# Substitutions in a minibinder against a microcompartments protein

The target was a microcompartments protein.

Target sequence: MSNGGAAQSPASASPAPAPAARGGNDALGLVETKGLVGLIEGTDAMLKAANVTLAGRVQVGGGFVTTMVRGDVGSVRAAVEAGAEAAGRVGELVSAHVIPRPDPSLLKVFLA

Starting minibinder: DDGPTEVYIYKIKDKKDPNIYYQVLILYDPAKDKATAYVATFRNGVLVKLSAHRFKGLDKAFKFLDKFIEEN

Predicted structure:
Amino acid sequence: MSNGGAAQSPASASPAPAPAARGGNDALGLVETKGLVGLIEGTDAMLKAANVTLAGRVQVGGGFVTTMVRGDVGSVRAAVEAGAEAAGRVGELVSAHVIPRPDPSLLKVFLA
Amino acid sequence: DDGPTEVYIYKIKDKKDPNIYYQVLILYDPAKDKATAYVATFRNGVLVKLSAHRFKGLDKAFKFLDKFIEEN
């Protein structure tokens, strides 16, 4: 959370939002495949492996499709590992990424 | 692999059309030494195109970025 008190309230006492650091620890996981079979199996594995939510999908040309999940960094890391393994087993895994504190500019591109 | 992805973000104005800008996102996997440069094209603040360019090594992704800036 930014300096929430800086712009809004001199009450200084605004108890800082819990250090749960929601935005800062709301990690983004990406598993990219070429082809739909790996995508489907990889997505299923991600959602079953950890407490993550499906945040979206992005397709770029050439048959490349990326599934994105959100959650705390540990959950996202576990999901991406499981998803990448499953996708590679049944299809063509292209990349896998865990971004612990995704920049808003990155989210605007991938989750728009 | 357990290494965190490195992310590099650049905003580039189009040289000819003030309503167009680009965001180039380079996602680098240091464990596999692979980088992907995503080029997002925005027109009037709206994403209208997304492409991906894949490289072995971060240096090649930055060479692509330099050429992209020069050409756009």

Every structure and every effect on binding described here was computed rather than measured.

## Step 1: T5->V

Binder T5, in the N-terminal loop, hydrogen-bonded to target H97, lay against H97 and I99, and paired its backbone with that of target V98. With valine in its place, the design ranked far worse than the start, which remained the running best.

The variant could not be placed reliably on the target. Valine is about the size of threonine but has a methyl in place of the hydroxyl, so losing the hydrogen bond to H97 was the likely cause.

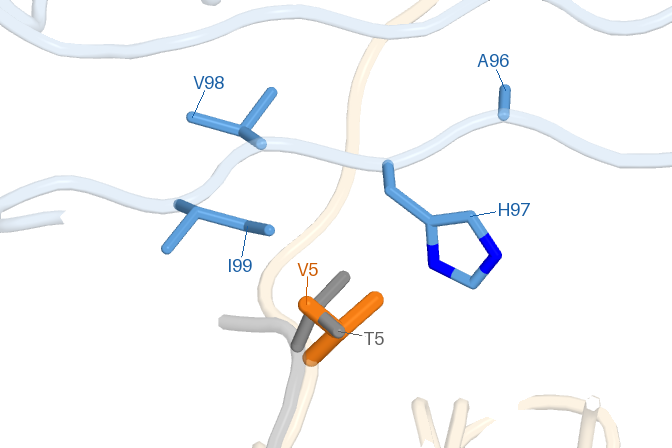
T5->V laid onto the earlier pose, with the old side chain in gray, the new one in orange, and target A96, H97, V98 and I99 in blue. These views use one predicted model apiece and draw its polar contacts as dashes; some don't hold up in repeat predictions, and the text doesn't count them.

## Step 2: R54->K

On the binder's fourth strand, R54 formed a salt bridge with target E32 and rested against target F64. Lysine made the modelled interaction much weaker, and arginine stayed.

No dependable binding arrangement emerged. Positive charge alone was apparently not enough, perhaps because lysine lacks the flat guanidinium group that lets arginine hydrogen-bond with its edge while packing with its face.

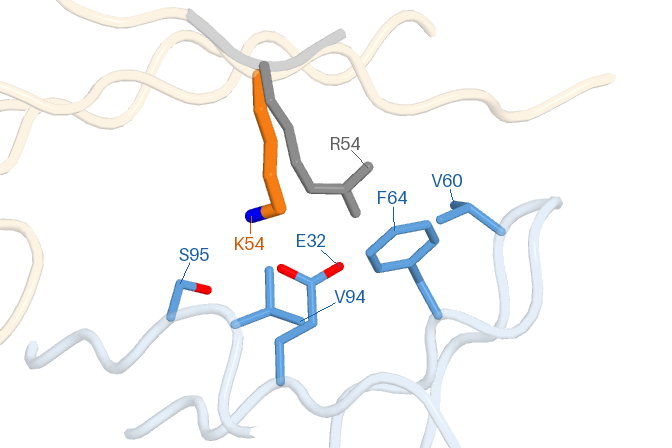
R54->K superimposed on the earlier pose, near target E32, F64 and V94.

## Step 3: R54->Y

The same binder arginine, the partner of target E32 and F64, was next replaced by tyrosine. This variant ranked far below the running best and was dropped.

Its position on the target was too uncertain to assign contacts. Tyrosine is flat and can donate a hydrogen bond, but it is neutral, and this version of the binder may have depended on the salt bridge.

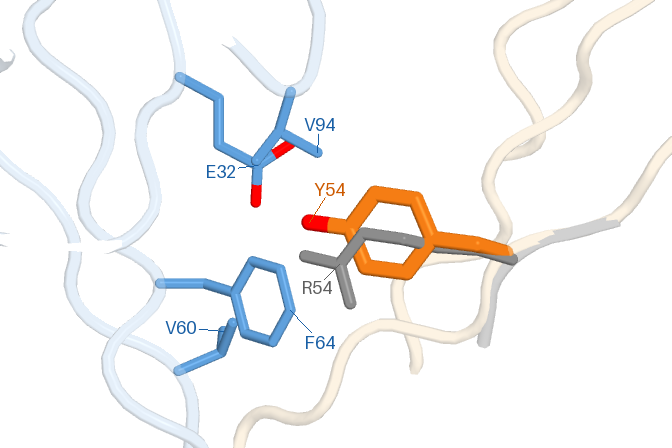
R54->Y overlaid on the earlier pose, with target E32, V60, F64 and V94.

## Step 4: I9->H

Histidine replaced binder I9, a first-strand residue that leaned on D103 in a target loop. The predicted effect was strongly negative, so the starting design was retained.

The prediction did not settle on a trustworthy complex. Histidine might seem a natural partner for aspartate, but its polar ring probably fitted less well than the branched hydrocarbon of isoleucine, which also favors strand structure.

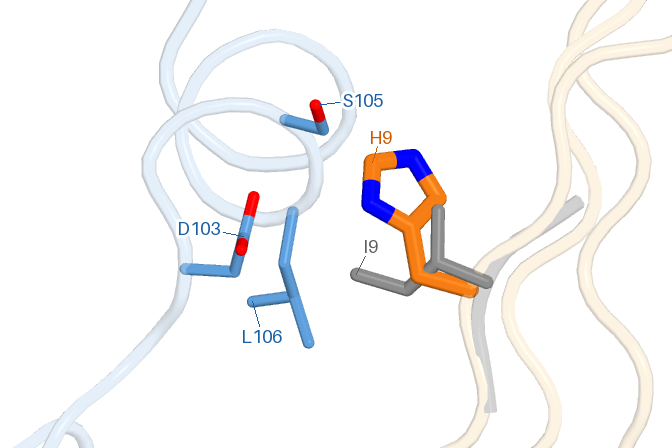
I9->H placed on the earlier pose beside target D103, S105 and L106.

## Step 5: L47->R

Binder L47, on the fourth strand, only grazed target V109. The arginine variant was predicted to bind more tightly and became the running best.

R47 hydrogen-bonded to the backbone of target V109 and F110, near the end of a helix. Carbonyls at a helix's C-terminal end often lack partners, so a long, positively charged donor probably suited the spot. Elsewhere, binder I9 traded target D103 for L106, and binder F42 and L50 lost touch with V109.

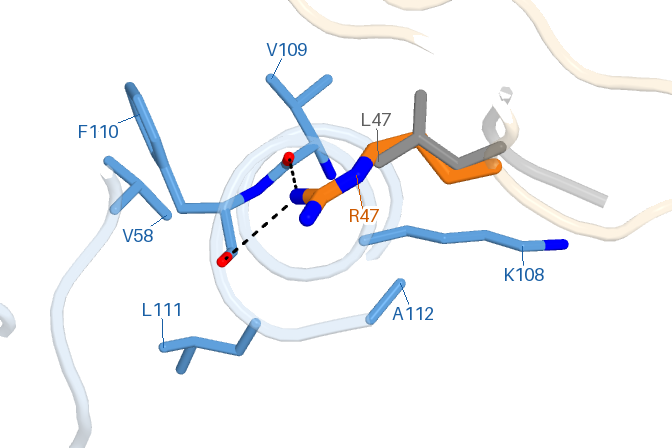
L47->R with target K108, V109, F110, L111 and A112.

## Step 6: Q23->I

On the binder's second strand, Q23 made only glancing contact with target S105 and V109. The modelled interaction got stronger with isoleucine, which was carried forward alongside R47.

I23 packed against both of those helix residues. The likely benefit was a nonpolar, strand-favoring side chain covering V109 where a polar amide had contributed little. Binder Y21 also gained a hydrogen bond to target K108, while binder I9 regained target D103 and lost contact with S105.

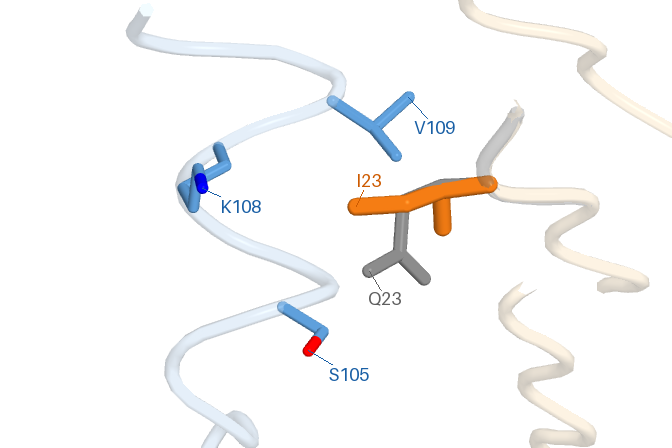
Q23->I beside target S105, K108 and V109, with the old binder laid onto the new pose.

## Step 7: R54->Y

Tyrosine again replaced binder R54, now in a design carrying R47 and I23. The arginine still formed its salt bridge to target E32 and touched F64. The variant ranked about level with the running best, which kept R54.

Y54 hydrogen-bonded to target E32 and lay against E32, F64 and V94, so broader packing may have offset the lost charge. The contrast with step 3 suggested that the contacts added at positions 23 and 47 had made the binder less reliant on this salt bridge. The cost of a substitution depended on the rest of the sequence.

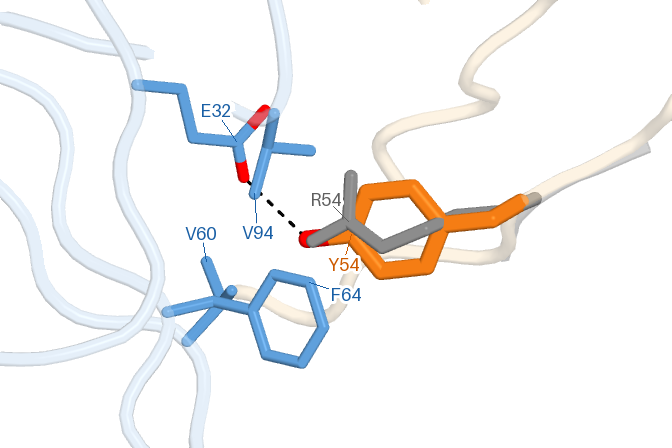
R54->Y among target E32, V60, F64 and V94.

## Step 8: Y38->V

From the binder's third strand, Y38 hydrogen-bonded to target E32 and touched target F110. The valine variant was far inferior by the score and was set aside.

V38 still met F110, but the bond to E32 was gone, the binder shifted on the target, and binder I23 lost contact with target S105. Valine presumably lacked both the reach and the hydroxyl needed to link the target's strand and helix.

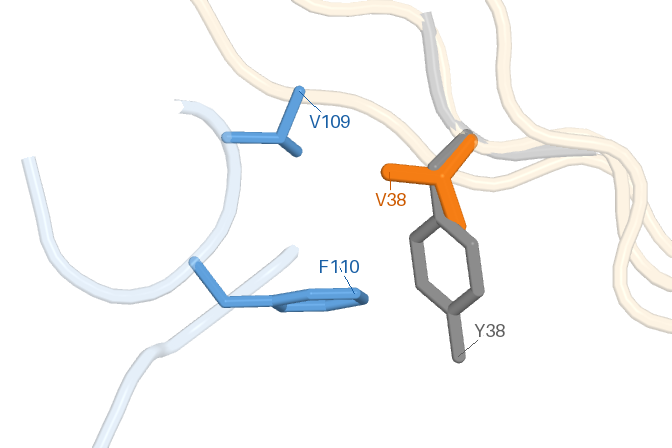
Y38->V near target V109 and F110, with the old binder superimposed on the new pose.

## Step 9: Y8->V

Binder Y8, on the first strand, had no lasting contact with the target. Changing it to valine had an essentially neutral predicted effect, and the running best stood.

V8 likewise found no stable partner, while binder I9 picked up target S105 and binder V7 lost target I99. Side chains alternate between the faces of a strand, so position 8 probably pointed away from the surface that its two neighbors contacted.

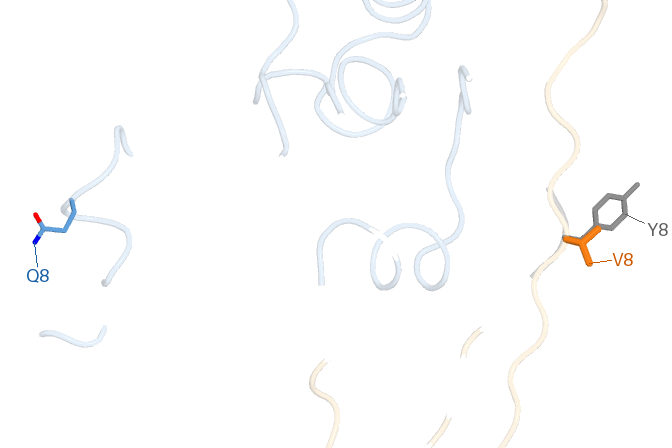
Y8->V shown with target Q8.

## Step 10: V7->F

Next door, binder V7 sat against target I99 and L106. With phenylalanine there, the design was predicted to bind much more weakly, so valine was kept.

F7 touched the same two residues, and binder I9 added a contact with target S105, so the contacts alone did not explain the drop. One possibility was that the ring was too bulky to sit comfortably in a space suited to valine.

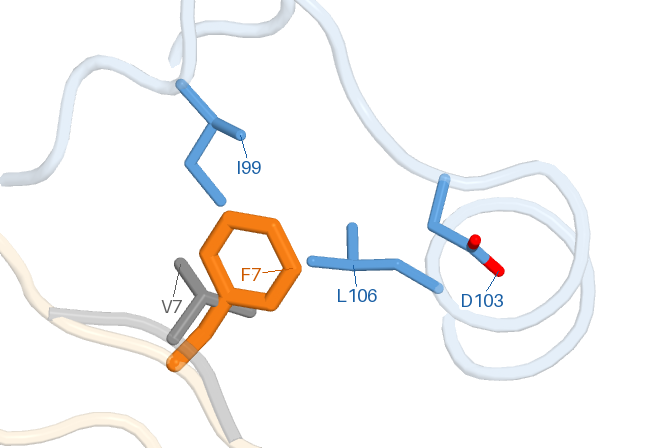
V7->F next to target I99, D103 and L106.

## Step 11: L25->E

Binder L25, on the second strand, nestled against the target helix at L106, V109 and F110. Glutamate weakened the modelled interaction greatly and was not adopted.

E25 hydrogen-bonded to the backbone of L106 and still touched L106 and V109, but no longer F110. Binder I23 and R47 lost target S105 and A112, respectively, while binder L27 and Y38 gained target I99 and V60. Burying a carboxylate in this hydrophobic patch probably cost far more than a hydrogen bond could repay.

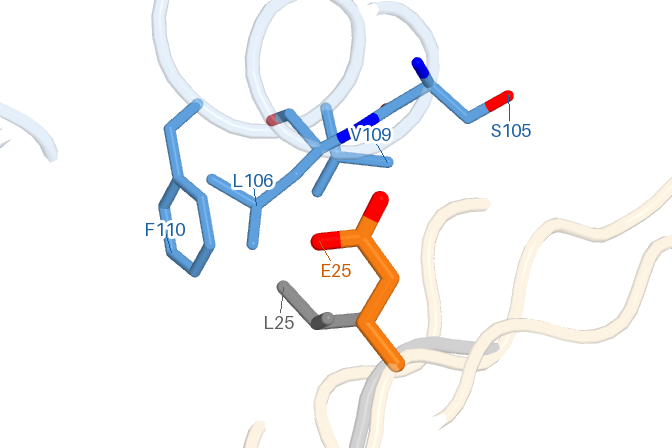
L25->E with target S105, L106, V109 and F110.

## Step 12: L65->M

L65 lay in the binder's helix and made no consistent target contact. The methionine variant ranked much the same as the running best, and leucine remained.

M65 did not engage the target either. Exchanging similarly sized hydrophobic residues away from the interface presumably left the binding face undisturbed.

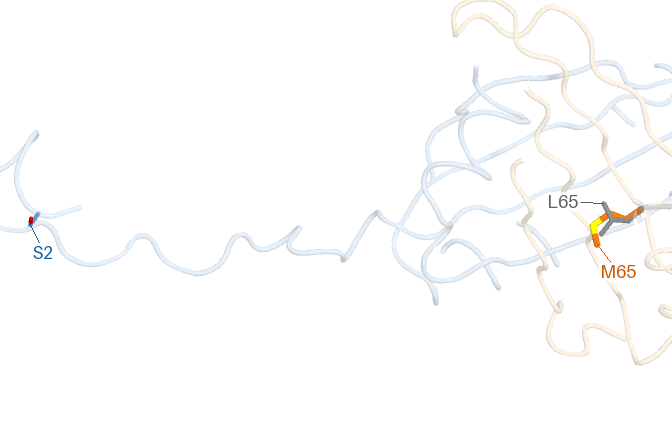
L65->M shown with target S2.

## Step 13: Y8->R and Y38->G

Two binder tyrosines changed together. Y8, which had no regular target partner, became arginine, and Y38, which bonded to target E32 and touched F110, became glycine. The pair ranked far worse, and neither substitution was kept.

No credible binding geometry was obtained, and the two effects could not be separated. Steps 8 and 9 made position 38 the likelier culprit, since glycine removes an interface side chain altogether and tends to destabilize strands.

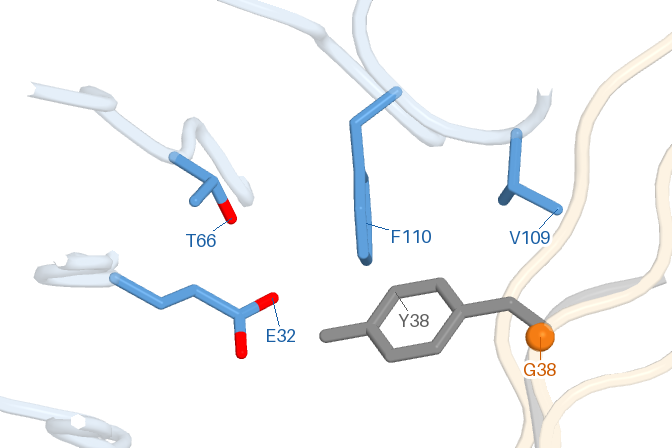
Y38->G laid onto the earlier pose, with target E32, T66, V109 and F110.

## Step 14: D1->S and D2->I

The binder's first two residues, both aspartates without persistent target contacts, became serine and isoleucine. The predicted effect was positive, and both substitutions joined the running best.

S1 merely brushed target E81, whereas I2 made a backbone hydrogen bond to target R77 and settled against V80, E81 and A96. The tail thus seemed to gain a foothold on another target helix, and removing negative charges near E81 may also have helped. Neither substitution was tried alone, so the credit belonged to the pair.

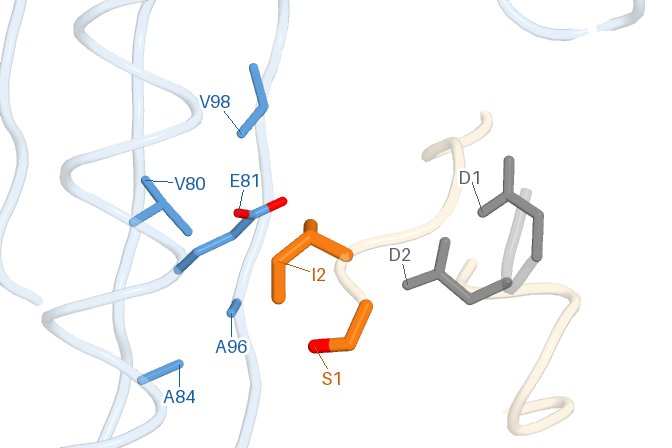
D1->S and D2->I near target V80, E81, A84 and A96, with the old binder laid onto the new pose.

## Step 15: S51->T

Binder S51, on the fourth strand, had no sustained contact with the target. Threonine left the modelled interaction about as strong as before and was not carried forward.

T51 also stayed clear of the target. Lying between the binder's contact residues L50 and A52, it probably faced the other side of the sheet, where an extra methyl mattered little.

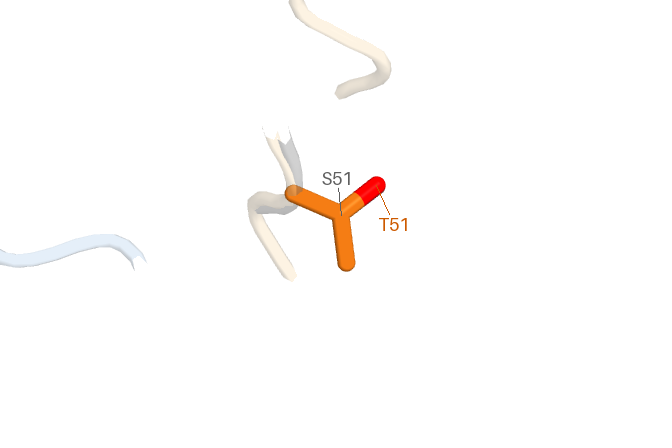
S51->T, with no target residue close enough to be drawn.

## Step 16: L50->Y

The adjacent binder residue, L50, rested on V58 and V60 in a target strand. The tyrosine variant was inferior by the score, leaving the running best unchanged.

Y50 kept both contacts and reached target V109, and binder L27 gained target I99. The added contacts did not account for the decline, though a rigid ring with a polar tip may have fitted among these valines less well than leucine.

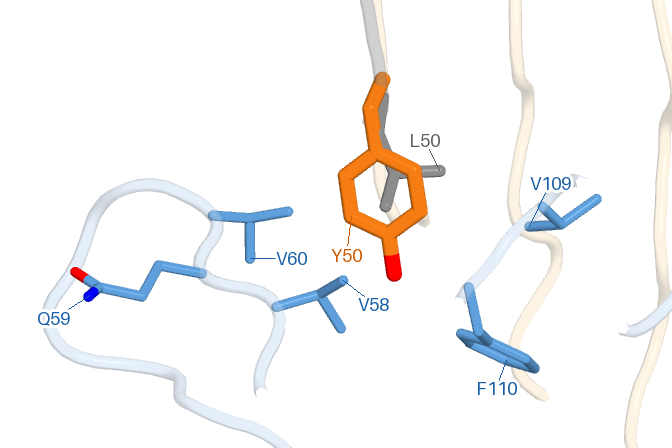
L50->Y alongside target V58, V60, V109 and F110.

## Step 17: L50->F and R54->A

Phenylalanine replaced binder L50, which touched target V58 and V60, while alanine replaced binder R54, the partner of target E32 and F64. This combination was predicted to bind far more weakly and was discarded.

F50 contacted target V58, V60, V109 and F110, and binder L27 gained target I99, but A54 had no stable contact. Losing the interactions with E32 and F64 was a plausible cause. Given step 16, however, the ring at position 50 may have contributed too.

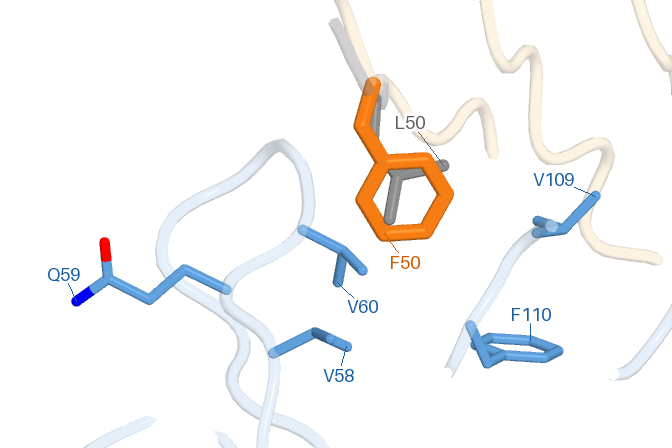
L50->F with target V58, V60, V109 and F110.

## Step 18: P30->V

P30 occupied a binder loop and had no enduring contact with the target. Valine made no appreciable difference to the ranking, so proline stayed.

V30 remained off the interface as well, and the loop apparently did not need proline's rigidity to present the binding face.

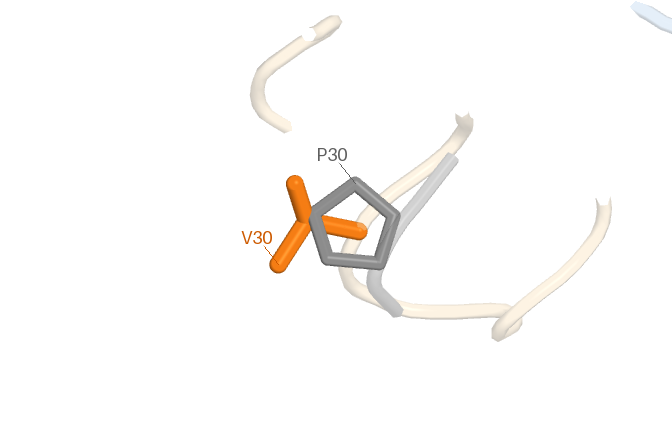
P30->V, with no target residue near enough to show.

## The overall best and what the target wanted

The best design came from step 14 and carried D1->S, D2->I, Q23->I and L47->R. It ranked far better than the start, and its interface was predicted with confidence.

Final sequence: SIGPTEVYIYKIKDKKDPNIYYIVLILYDPAKDKATAYVATFRNGVRVKLSAHRFKGLDKAFKFLDKFIEEN

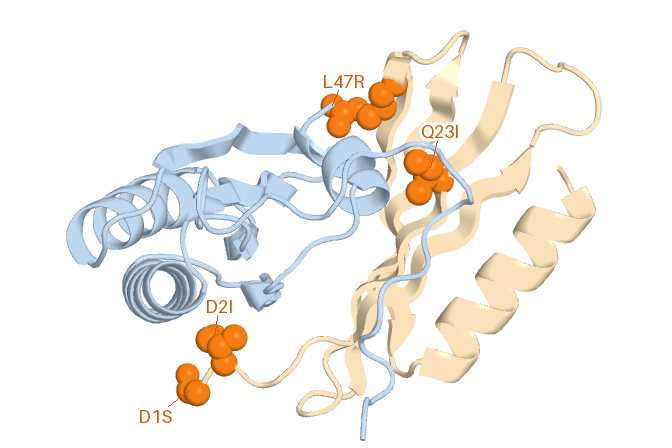
The final complex, with the target in pale blue, the binder in pale orange, and side chains that differ from the start as orange spheres.

The predictions favored a hydrophobic sheet face over target I99, L106, V109 and F110, supplied by binder V7, I23, L25, L27, Y38 and A40, with binder L50 and A52 covering the patch at target V58 and V60. Aliphatic side chains ranked above the rings tried at binder positions 7, 9 and 50. At the N-terminus, serine and isoleucine together were preferred to two aspartates.

Around that face, the predictions favored well-placed hydrogen bonds: binder T5 to target H97, and binder R47 to the backbone at target V109. Binder Y21 also bonded to target K108 but was never varied. Position 38 did best with tyrosine, although its bond to target E32 did not appear in the final complex. Position 54 called for a long donor with a flat group, able to reach target E32 and F64. Arginine served throughout, and tyrosine matched it only with R47 and I23 present.

The changes to avoid, by these predictions, were putting an acid at binder position 25, removing the hydroxyl at 5, shrinking 38, placing lysine at 54, and adding bulky rings where aliphatic residues already fitted. The single substitutions away from the interface, at 8, 30, 51 and 65, made little predicted difference.